# Reading a minibinder's interface with a bacterial peptidase A2 domain

The surface our binder covers is a patch of strands, a short helix and nearby loops, mixing charged and hydrophobic side chains. It belongs to the target, a bacterial peptidase A2 domain-containing protein.

Target sequence: MRFPYREFSRGQFAPIVNLEVWGGGRWIEVEAYIDSGATYSIFHADTAGILGIAYANGKKIMIRVGDGNLISVYLNKLPVKFAEHRFNAAVGFSKDLGVGFNLLGRVDFFDRFRICFNDKEKFLETTYL

Starting binder, 83 residues: RVVIEADADRAERAVRDLRLDHPPEAGQLFRVRDPEAGQSLIQLGGGNVVRLTRDRLDPDRVRVTIDMRNRELADALLAALRQ

Predicted starting complex, target first:
Amino acid sequence: MRFPYREFSRGQFAPIVNLEVWGGGRWIEVEAYIDSGATYSIFHADTAGILGIAYANGKKIMIRVGDGNLISVYLNKLPVKFAEHRFNAAVGFSKDLGVGFNLLGRVDFFDRFRICFNDKEKFLETTYL
Amino acid sequence: RVVIEADADRAERAVRDLRLDHPPEAGQLFRVRDPEAGQSLIQLGGGNVVRLTRDRLDPDRVRVTIDMRNRELADALLAALRQ
Repeated sequence: MRFPYREFSRGQFAPIVNLEVWGGGRWIEVEAYIDSGATYSIFHADTAGILGIAYANGKKIMIRVGDGNLISVYLNKLPVKFAEHRFNAAVGFSKDLGVGFNLLGRVDFFDRFRICFNDKEKFLETTYL
Repeated sequence: RVVIEADADRAERAVRDLRLDHPPEAGQLFRVRDPEAGQSLIQLGGGNVVRLTRDRLDPDRVRVTIDMRNRELADALLAALRQ
């Protein structure tokens, strides 16, 4: 499937895409940055409130972020729809995520899809593996 | 907190332009959309939040709830909604 990059600042494009996450008895559309540098997908805790889930019941882990700080992340296995496929994915929630994006990481995403980035044409393509 | 009624297409363009013209220091927190409820939440970083709720009777109208700590951002959005 092909996803156009999103303009996040004037003239600046990034691989930010939509996926759907099941929560509170319905599918919620979420924007996320496709981040091959992240082991786990990490969403801001505010997103859990909209999804209607008690994210802190998940497994707590500590993750080192790009500035060297450790943050607490609560892993939750959630039904998702991504690139026209439905599956359960590990999604971390943190109130301490310091970046301005929700992140899709390698576990349950890059290990299910080949993801090809085309920065010249401003799109990415997914192939289910 | 400010609440204003606006044209749906104008509100969408105003929020898009605000996100593009006023990026937060670490990037932008992104939109979450509940299509069943006709609601969208847009986080702009630093505790600045915009909510769009479609009118149940007129889908071309939205209620825009502005919950922003940054007065300059709030004023820019309000000005854009009046165009």

All structures here are computer models, and every effect on binding is predicted from them rather than measured.

Each mutant is made from, and compared with, the best design so far, and its swaps are kept only if it improves on that design. Residues belong to the binder unless labelled as the target's.

## Mutant 1

Do asparagine in place of Leu20 and alanine in place of both Pro23 and Gln28 loosen the binder's hold?

Result: No, the predicted hold is about the same.

Position 20 stops packing on target Glu7, Ser9 and Arg10, and position 28 loses its hydrogen bond to the target Phe8 backbone. Three salt bridges also go. Gln43 gains a hydrogen bond to target Asn102, but that hardly explains the tolerance.

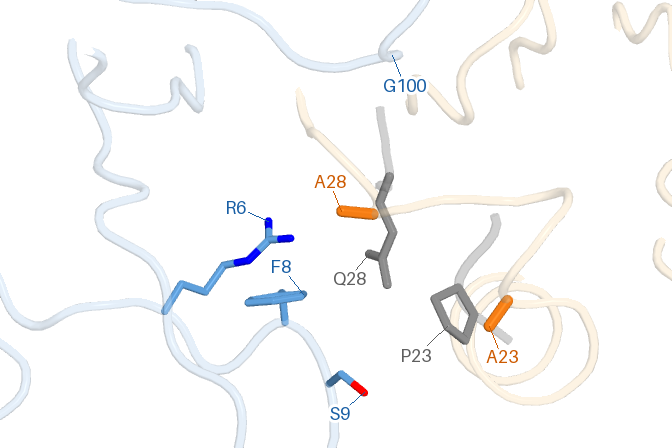
Alanine in place of Gln28 and Pro23 near target Arg6, Phe8, Ser9 and Gly100, with old side chains gray, new ones orange and target residues blue. These views use one predicted model apiece and draw its polar contacts as dashes; a bond that most other predictions lack is treated as absent in the text.

## Mutant 2

Do glutamine in place of Leu20, lysine in place of Phe30 and glutamate in place of Asp34 make a better binder?

Result: No, a far worse one is predicted.

No reliable pose emerges. Phe30 packs on target Ile16, Glu31 and Phe101, a partly hydrophobic spot that may resist a charge, though any of the swaps could be responsible.

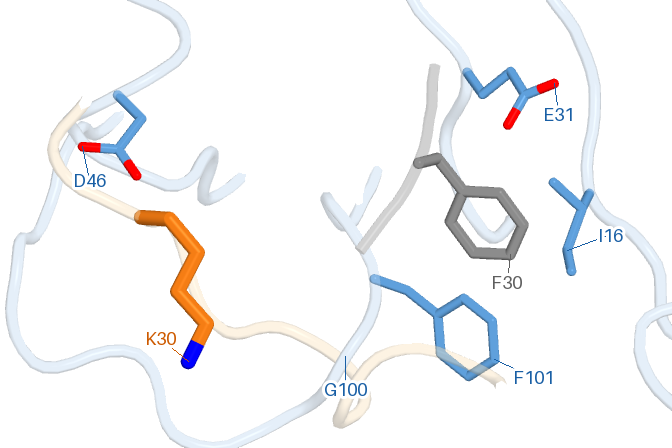
Lysine in place of Phe30, laid onto the earlier pose, near target Ile16, Glu31 and Phe101.

## Mutant 3

How do tyrosine in place of Leu20 and alanine in place of Pro35 affect complex formation?

Result: It is predicted to be essentially unaffected.

Tyr20 keeps only target Glu7 of leucine's partners, and Asp17 loses its salt bridge to target Arg10. Pro35 only grazes target Trp27, so presumably has little to lose.

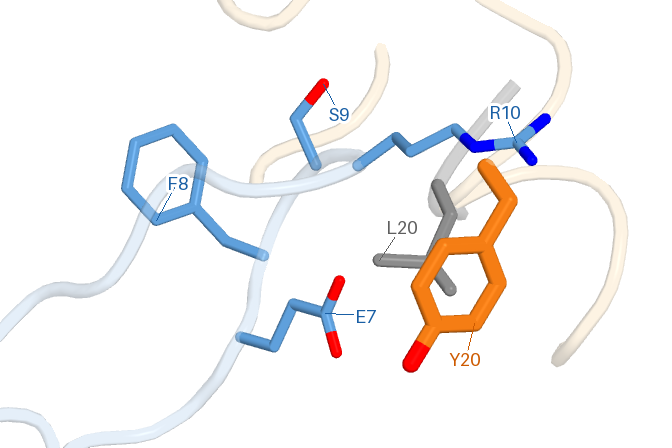
Tyrosine in place of Leu20 beside target Glu7, Phe8, Ser9 and Arg10.

## Mutant 4

Does alanine in place of Arg33 weaken the grip?

Result: No, the computed grip barely changes.

The salt bridge to target Glu29 disappears, but the backbone hydrogen bond to that residue survives. Strands pair through their backbones, which may be why this side chain is dispensable.

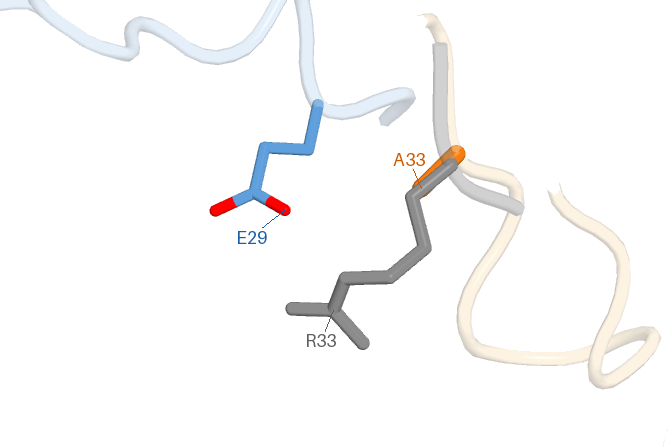
Alanine in place of Arg33 beside target Glu29.

## Mutant 5

Is the binder better with methionine in place of Phe30, glutamate in place of Asp34 and tryptophan in place of Glu36?

Result: No, it is predicted to be worse.

Its placement is uncertain. Asp34 pairs with target Arg26 and packs on target Ile28. Glutamate's extra carbon might spoil that fit, but this swap is never tested alone.

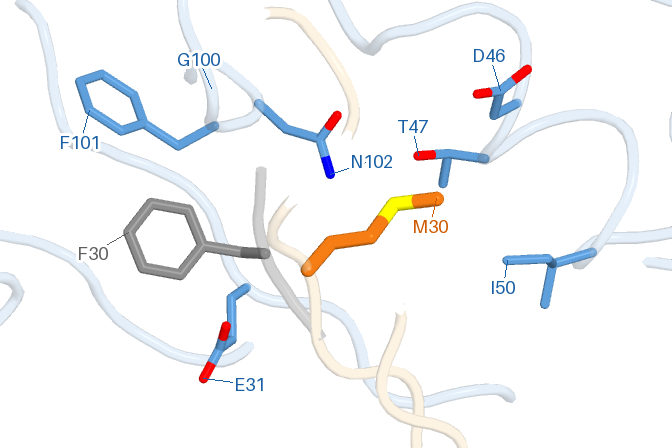
Methionine in place of Phe30 near target Glu31, Gly100 and Phe101.

## Mutant 6

What does histidine in place of Glu36 do to complex formation?

Result: The prediction is about the same.

Glu36 packs on target Arg26, whereas histidine merely brushes target Arg26 and Trp27. This loop contact appears to contribute little.

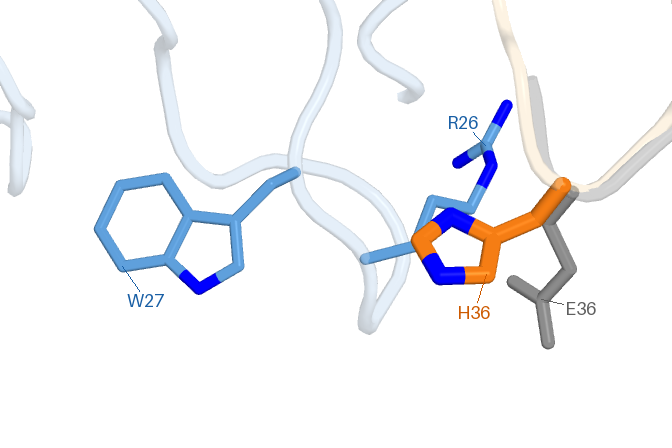
Histidine in place of Glu36 beside target Arg26 and Trp27.

## Mutant 7

Do histidine in place of Leu29, threonine in place of Phe30 and alanine in place of Arg33 reduce the hold?

Result: No, the predicted hold is far firmer, and all three swaps carry forward.

Leu29 scarcely reaches the target, but His29 makes a backbone hydrogen bond with target Gly100. Thr30 gives up the ring's packing, while Pro23 settles on target Ser9 and Pro24 on target Phe8 and Phe101. Perhaps less bulk lets the strand seat better. Ala33 alone is neutral, which points to positions 29 and 30 without separating them.

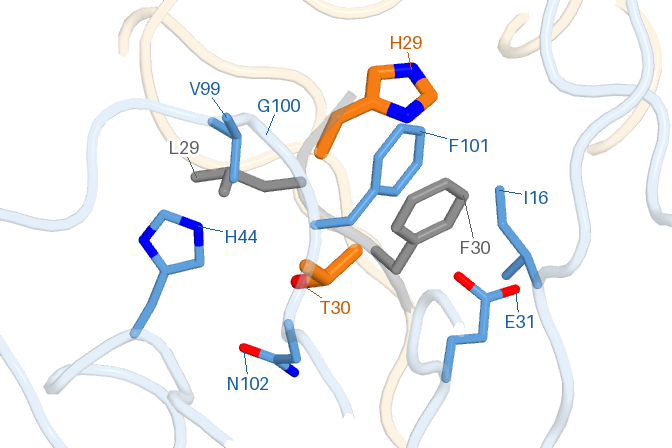
Threonine in place of Phe30 and histidine in place of Leu29 near target Glu31, Gly100 and Phe101.

## Mutant 8

Do glutamate in place of Arg31, arginine in place of Glu36 and histidine in place of Leu41 improve the binder?

Result: No, predicted binding is far worse.

The model finds no convincing pose. Arg31 lies against target Glu31, where another acid could be repelled. Losing Leu41's hydrophobic contact with target Ile50 may also matter.

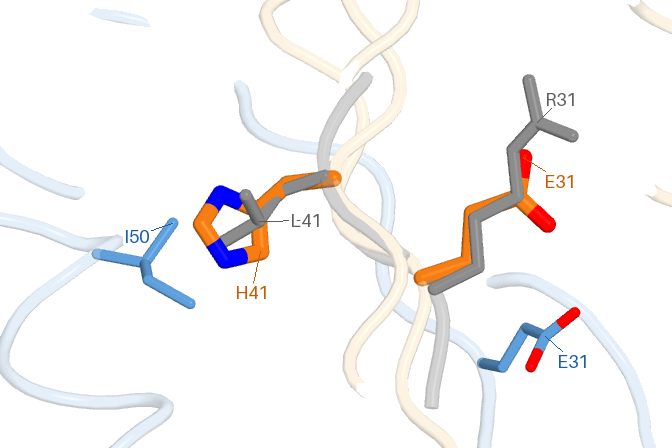
Glutamate in place of Arg31 and histidine in place of Leu41, laid onto the earlier pose, near target Glu31 and Ile50.

## Mutant 9

What would you expect for complex formation with lysine in place of His29?

Result: It is predicted to be disfavoured.

Lysine keeps the backbone bond to target Gly100 and adds a hydrogen bond to the target Phe8 backbone. However, Pro23 and Pro24 lose their packing, which may outweigh the new bond.

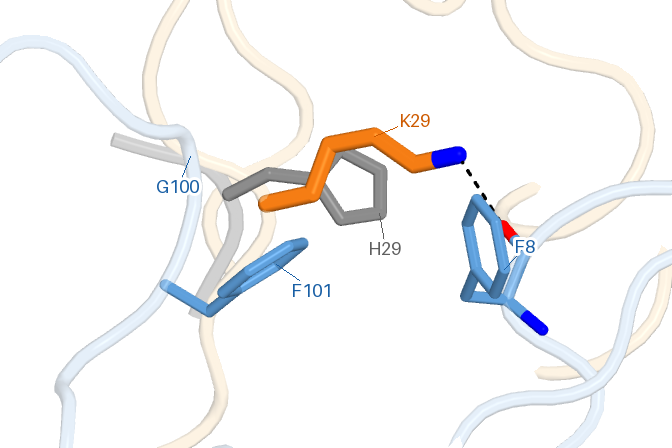
Lysine in place of His29 near target Phe8, Gly100 and Phe101.

## Mutant 10

Does the grip slacken with valine in place of Arg31, serine in place of Asp34 and tyrosine in place of Glu36?

Result: Yes, the modelled grip is weaker.

The binder shifts. Val31 packs on target Thr47 and Ile50, Ser34 pairs its backbone with target Glu29, Tyr36 lies on target Arg26, and His29 reaches target His44 and Asp46. These contacts apparently cannot replace the lost proline packing, the backbone bond to target Glu31 and the salt bridge to target Arg26.

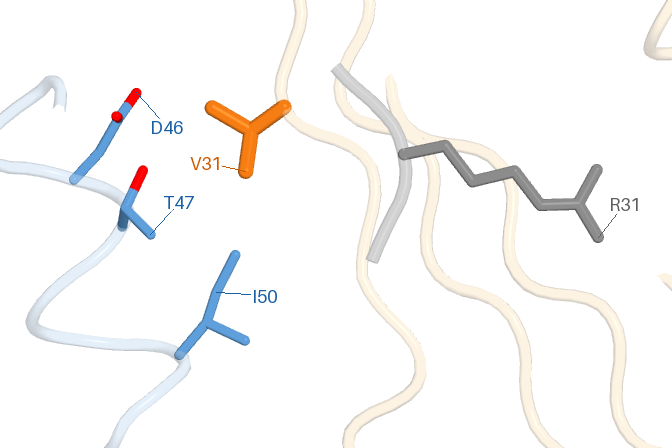
Valine in place of Arg31, with the old binder laid onto the new pose, near target Asp46, Thr47 and Ile50.

## Mutant 11

Do methionine in place of Leu20, tyrosine in place of Arg31 and tryptophan in place of Pro35 give a better binder?

Result: No, the prediction is far worse.

No trustworthy pose remains. Position 20 tolerates other swaps, so suspicion falls more on losing Arg31 beside target Glu31, or on tryptophan crowding the loop.

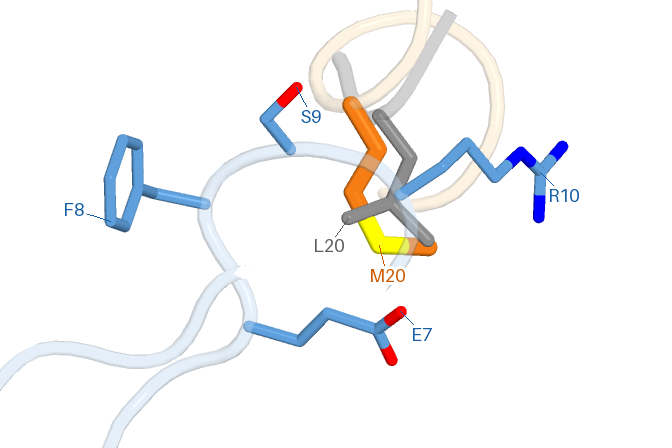
Methionine in place of Leu20 beside target Glu7, Phe8, Ser9 and Arg10.

## Mutant 12

How does complex formation respond to tyrosine in place of Val32?

Result: It is predicted to be favoured, so Tyr32 stays.

Valine packs only on target Ile50. Tyrosine packs on target Val30, Thr47 and Ile50 and hydrogen-bonds to target Thr47 and Asn102. A ring with a polar tip seems well matched to this mixed site. Thr30 also gains a hydrogen bond to target Glu31, although some proline packing is lost.

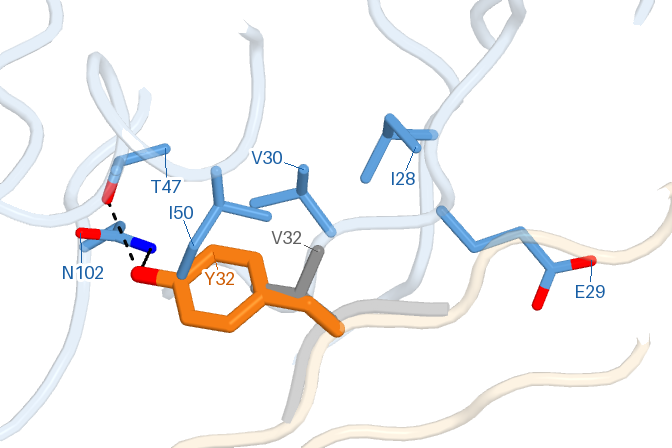
Tyrosine in place of Val32 among target Val30, Thr47, Ile50 and Asn102.

## Mutant 13

Do proline in place of Asp17 and glutamate in place of Arg31 weaken the hold?

Result: Yes, the predicted hold is far weaker.

The binder has no dependable placement. Proline removes a salt bridge to target Arg10 and may distort the first helix, while an acid again replaces the arginine facing target Glu31. Either could do the damage.

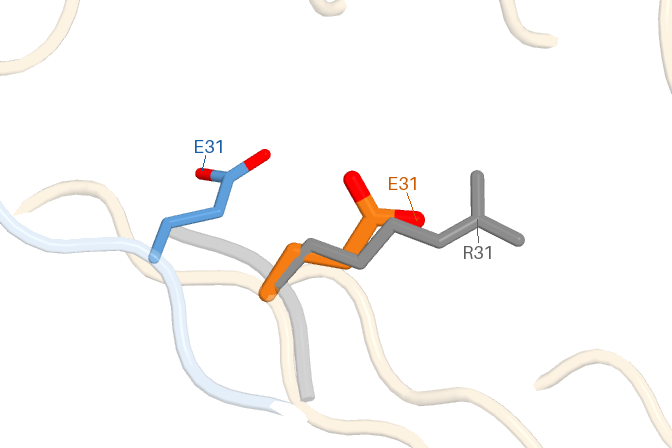
Glutamate in place of Arg31, laid onto the earlier pose, beside target Glu31.

## Mutant 14

Are isoleucine in place of Leu20, tyrosine in place of Asp21 and asparagine in place of Leu41 an improvement?

Result: No, binding is computed to be worse.

Ile20 keeps leucine's partners. Tyr21 packs on target Arg10, but both aspartate salt bridges to that arginine vanish. Asn41 lets go of target Ile50, Thr30 loses its hydrogen bond, and Tyr32 leaves target Val30. The losses probably add up.

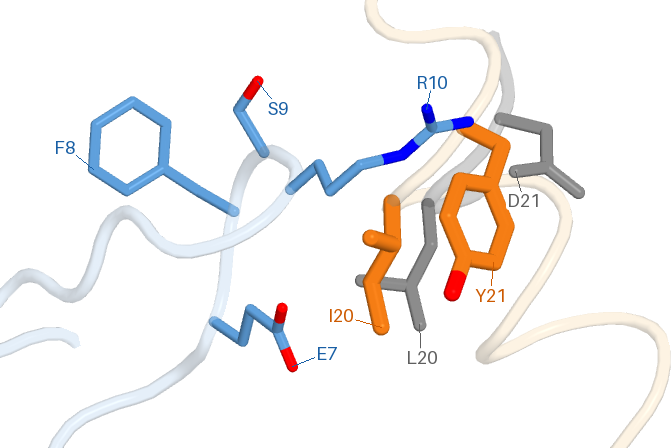
Isoleucine in place of Leu20 and tyrosine in place of Asp21 beside target Glu7, Phe8, Ser9 and Arg10.

## Mutant 15

What happens to complex formation with glutamate in place of both Asp21 and Tyr32, and alanine in place of Pro35?

Result: It is predicted to be strongly disfavoured.

The pose becomes unreliable. Glu21 keeps its charge and Ala35 is tolerated in mutant 3, so the likeliest cause is an acid replacing the ring against target Val30 and Ile50.

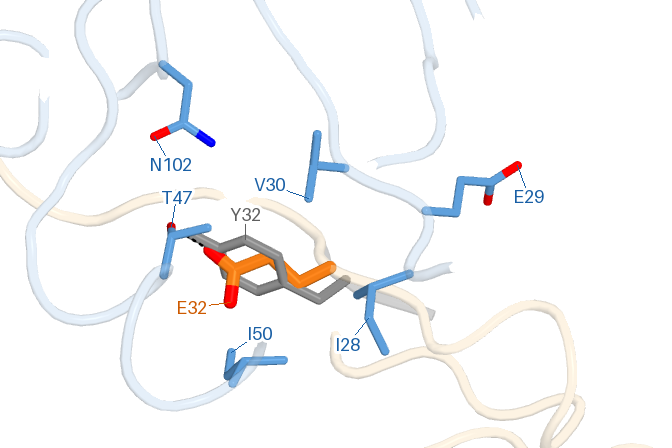
Glutamate in place of Tyr32 near target Val30, Thr47, Ile50 and Asn102.

## Mutant 16

Is the hold reduced by glutamate in place of Leu20, serine in place of His29 and tryptophan in place of Tyr32?

Result: Yes, the expected hold is greatly reduced.

The model cannot place this mutant with confidence. Tryptophan is bulkier than tyrosine and lacks its hydroxyl, but losing His29 or putting an acid near target Glu7 could matter too.

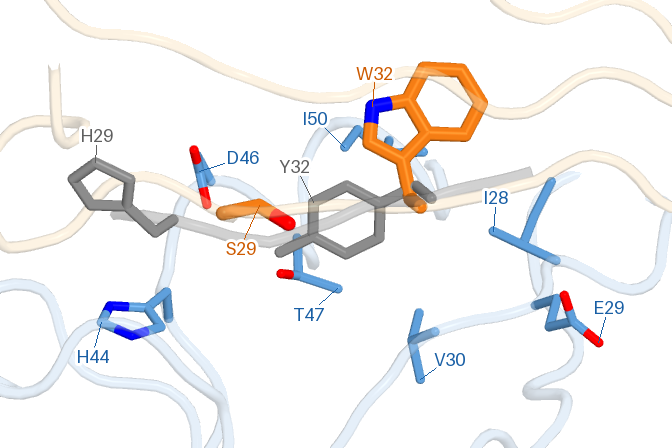
Tryptophan in place of Tyr32 and serine in place of His29 near target Val30, His44, Thr47 and Ile50.

## Mutant 17

Do phenylalanine in place of Arg19 and methionine in place of Gln43 make a better binder?

Result: Yes, they are predicted to, and both are kept.

Arg19 pairs with target Glu31 but sits near the like charge of target Arg6. Phe19 instead packs on target Phe8, and Arg31 inherits both the salt bridge and the like-charge neighbour. Leu20 gains a backbone hydrogen bond with target Arg10. Gln43 only skims target Asp46 and Met43 has no lasting contact, so Phe19 is the likelier contributor, though it is not tested alone.

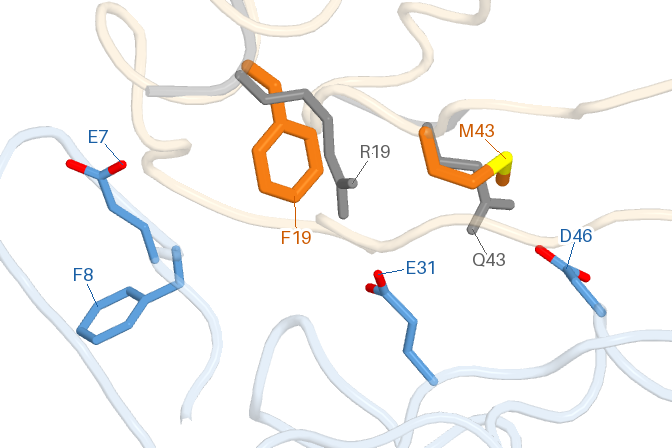
Phenylalanine in place of Arg19 and methionine in place of Gln43 near target Glu7, Phe8, Glu31 and Asp46.

## What this target wants from a binder

Mutant 17 is the best design overall, with a confidently modelled interface and far better predicted binding than the start. It carries Phe19, His29, Thr30, Tyr32, Ala33 and Met43.

Final binder: RVVIEADADRAERAVRDLFLDHPPEAGQHTRYADPEAGQSLIMLGGGNVVRLTRDRLDPDRVRVTIDMRNRELADALLAALRQ

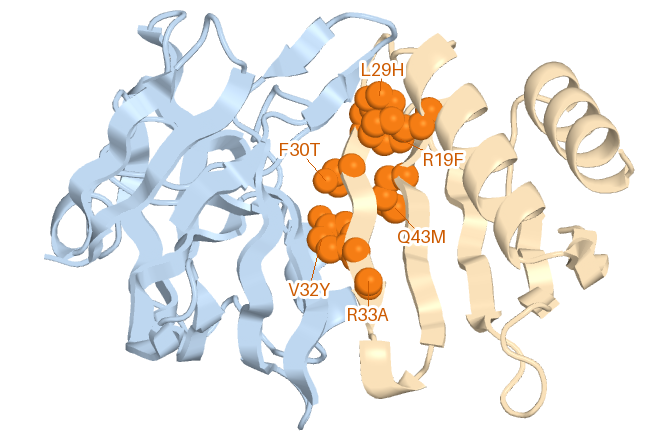
The final complex, with the target pale blue, the binder pale orange and side chains that differ from the start as orange spheres.

The predictions favour a binder strand anchored by backbone hydrogen bonds from position 29 to target Gly100 and from position 33 to target Glu29. Along it, they favour histidine at 29, a small polar threonine at 30 and arginine at 31 facing target Glu31. Tyrosine at 32 has the clearest individual support, offering both packing and hydrogen bonds. Asp34 meets target Arg26, and hydrophobic Leu41 covers target Ile50.

On the first helix, the favoured design has an aromatic ring at 19 against target Phe8, leucine at 20 along target Glu7 to Arg10, and aspartates at 17 and 21 facing target Arg10. Positions 20, 33, 35 and 36 each accept some change.

The predictions argue against lysine at 29. More tentatively, because these swaps come with others, they discourage acids at 31 or 32, tryptophan at 32, lysine at 30, proline at 17, polar residues at 41, and giving up Arg31 or Asp34.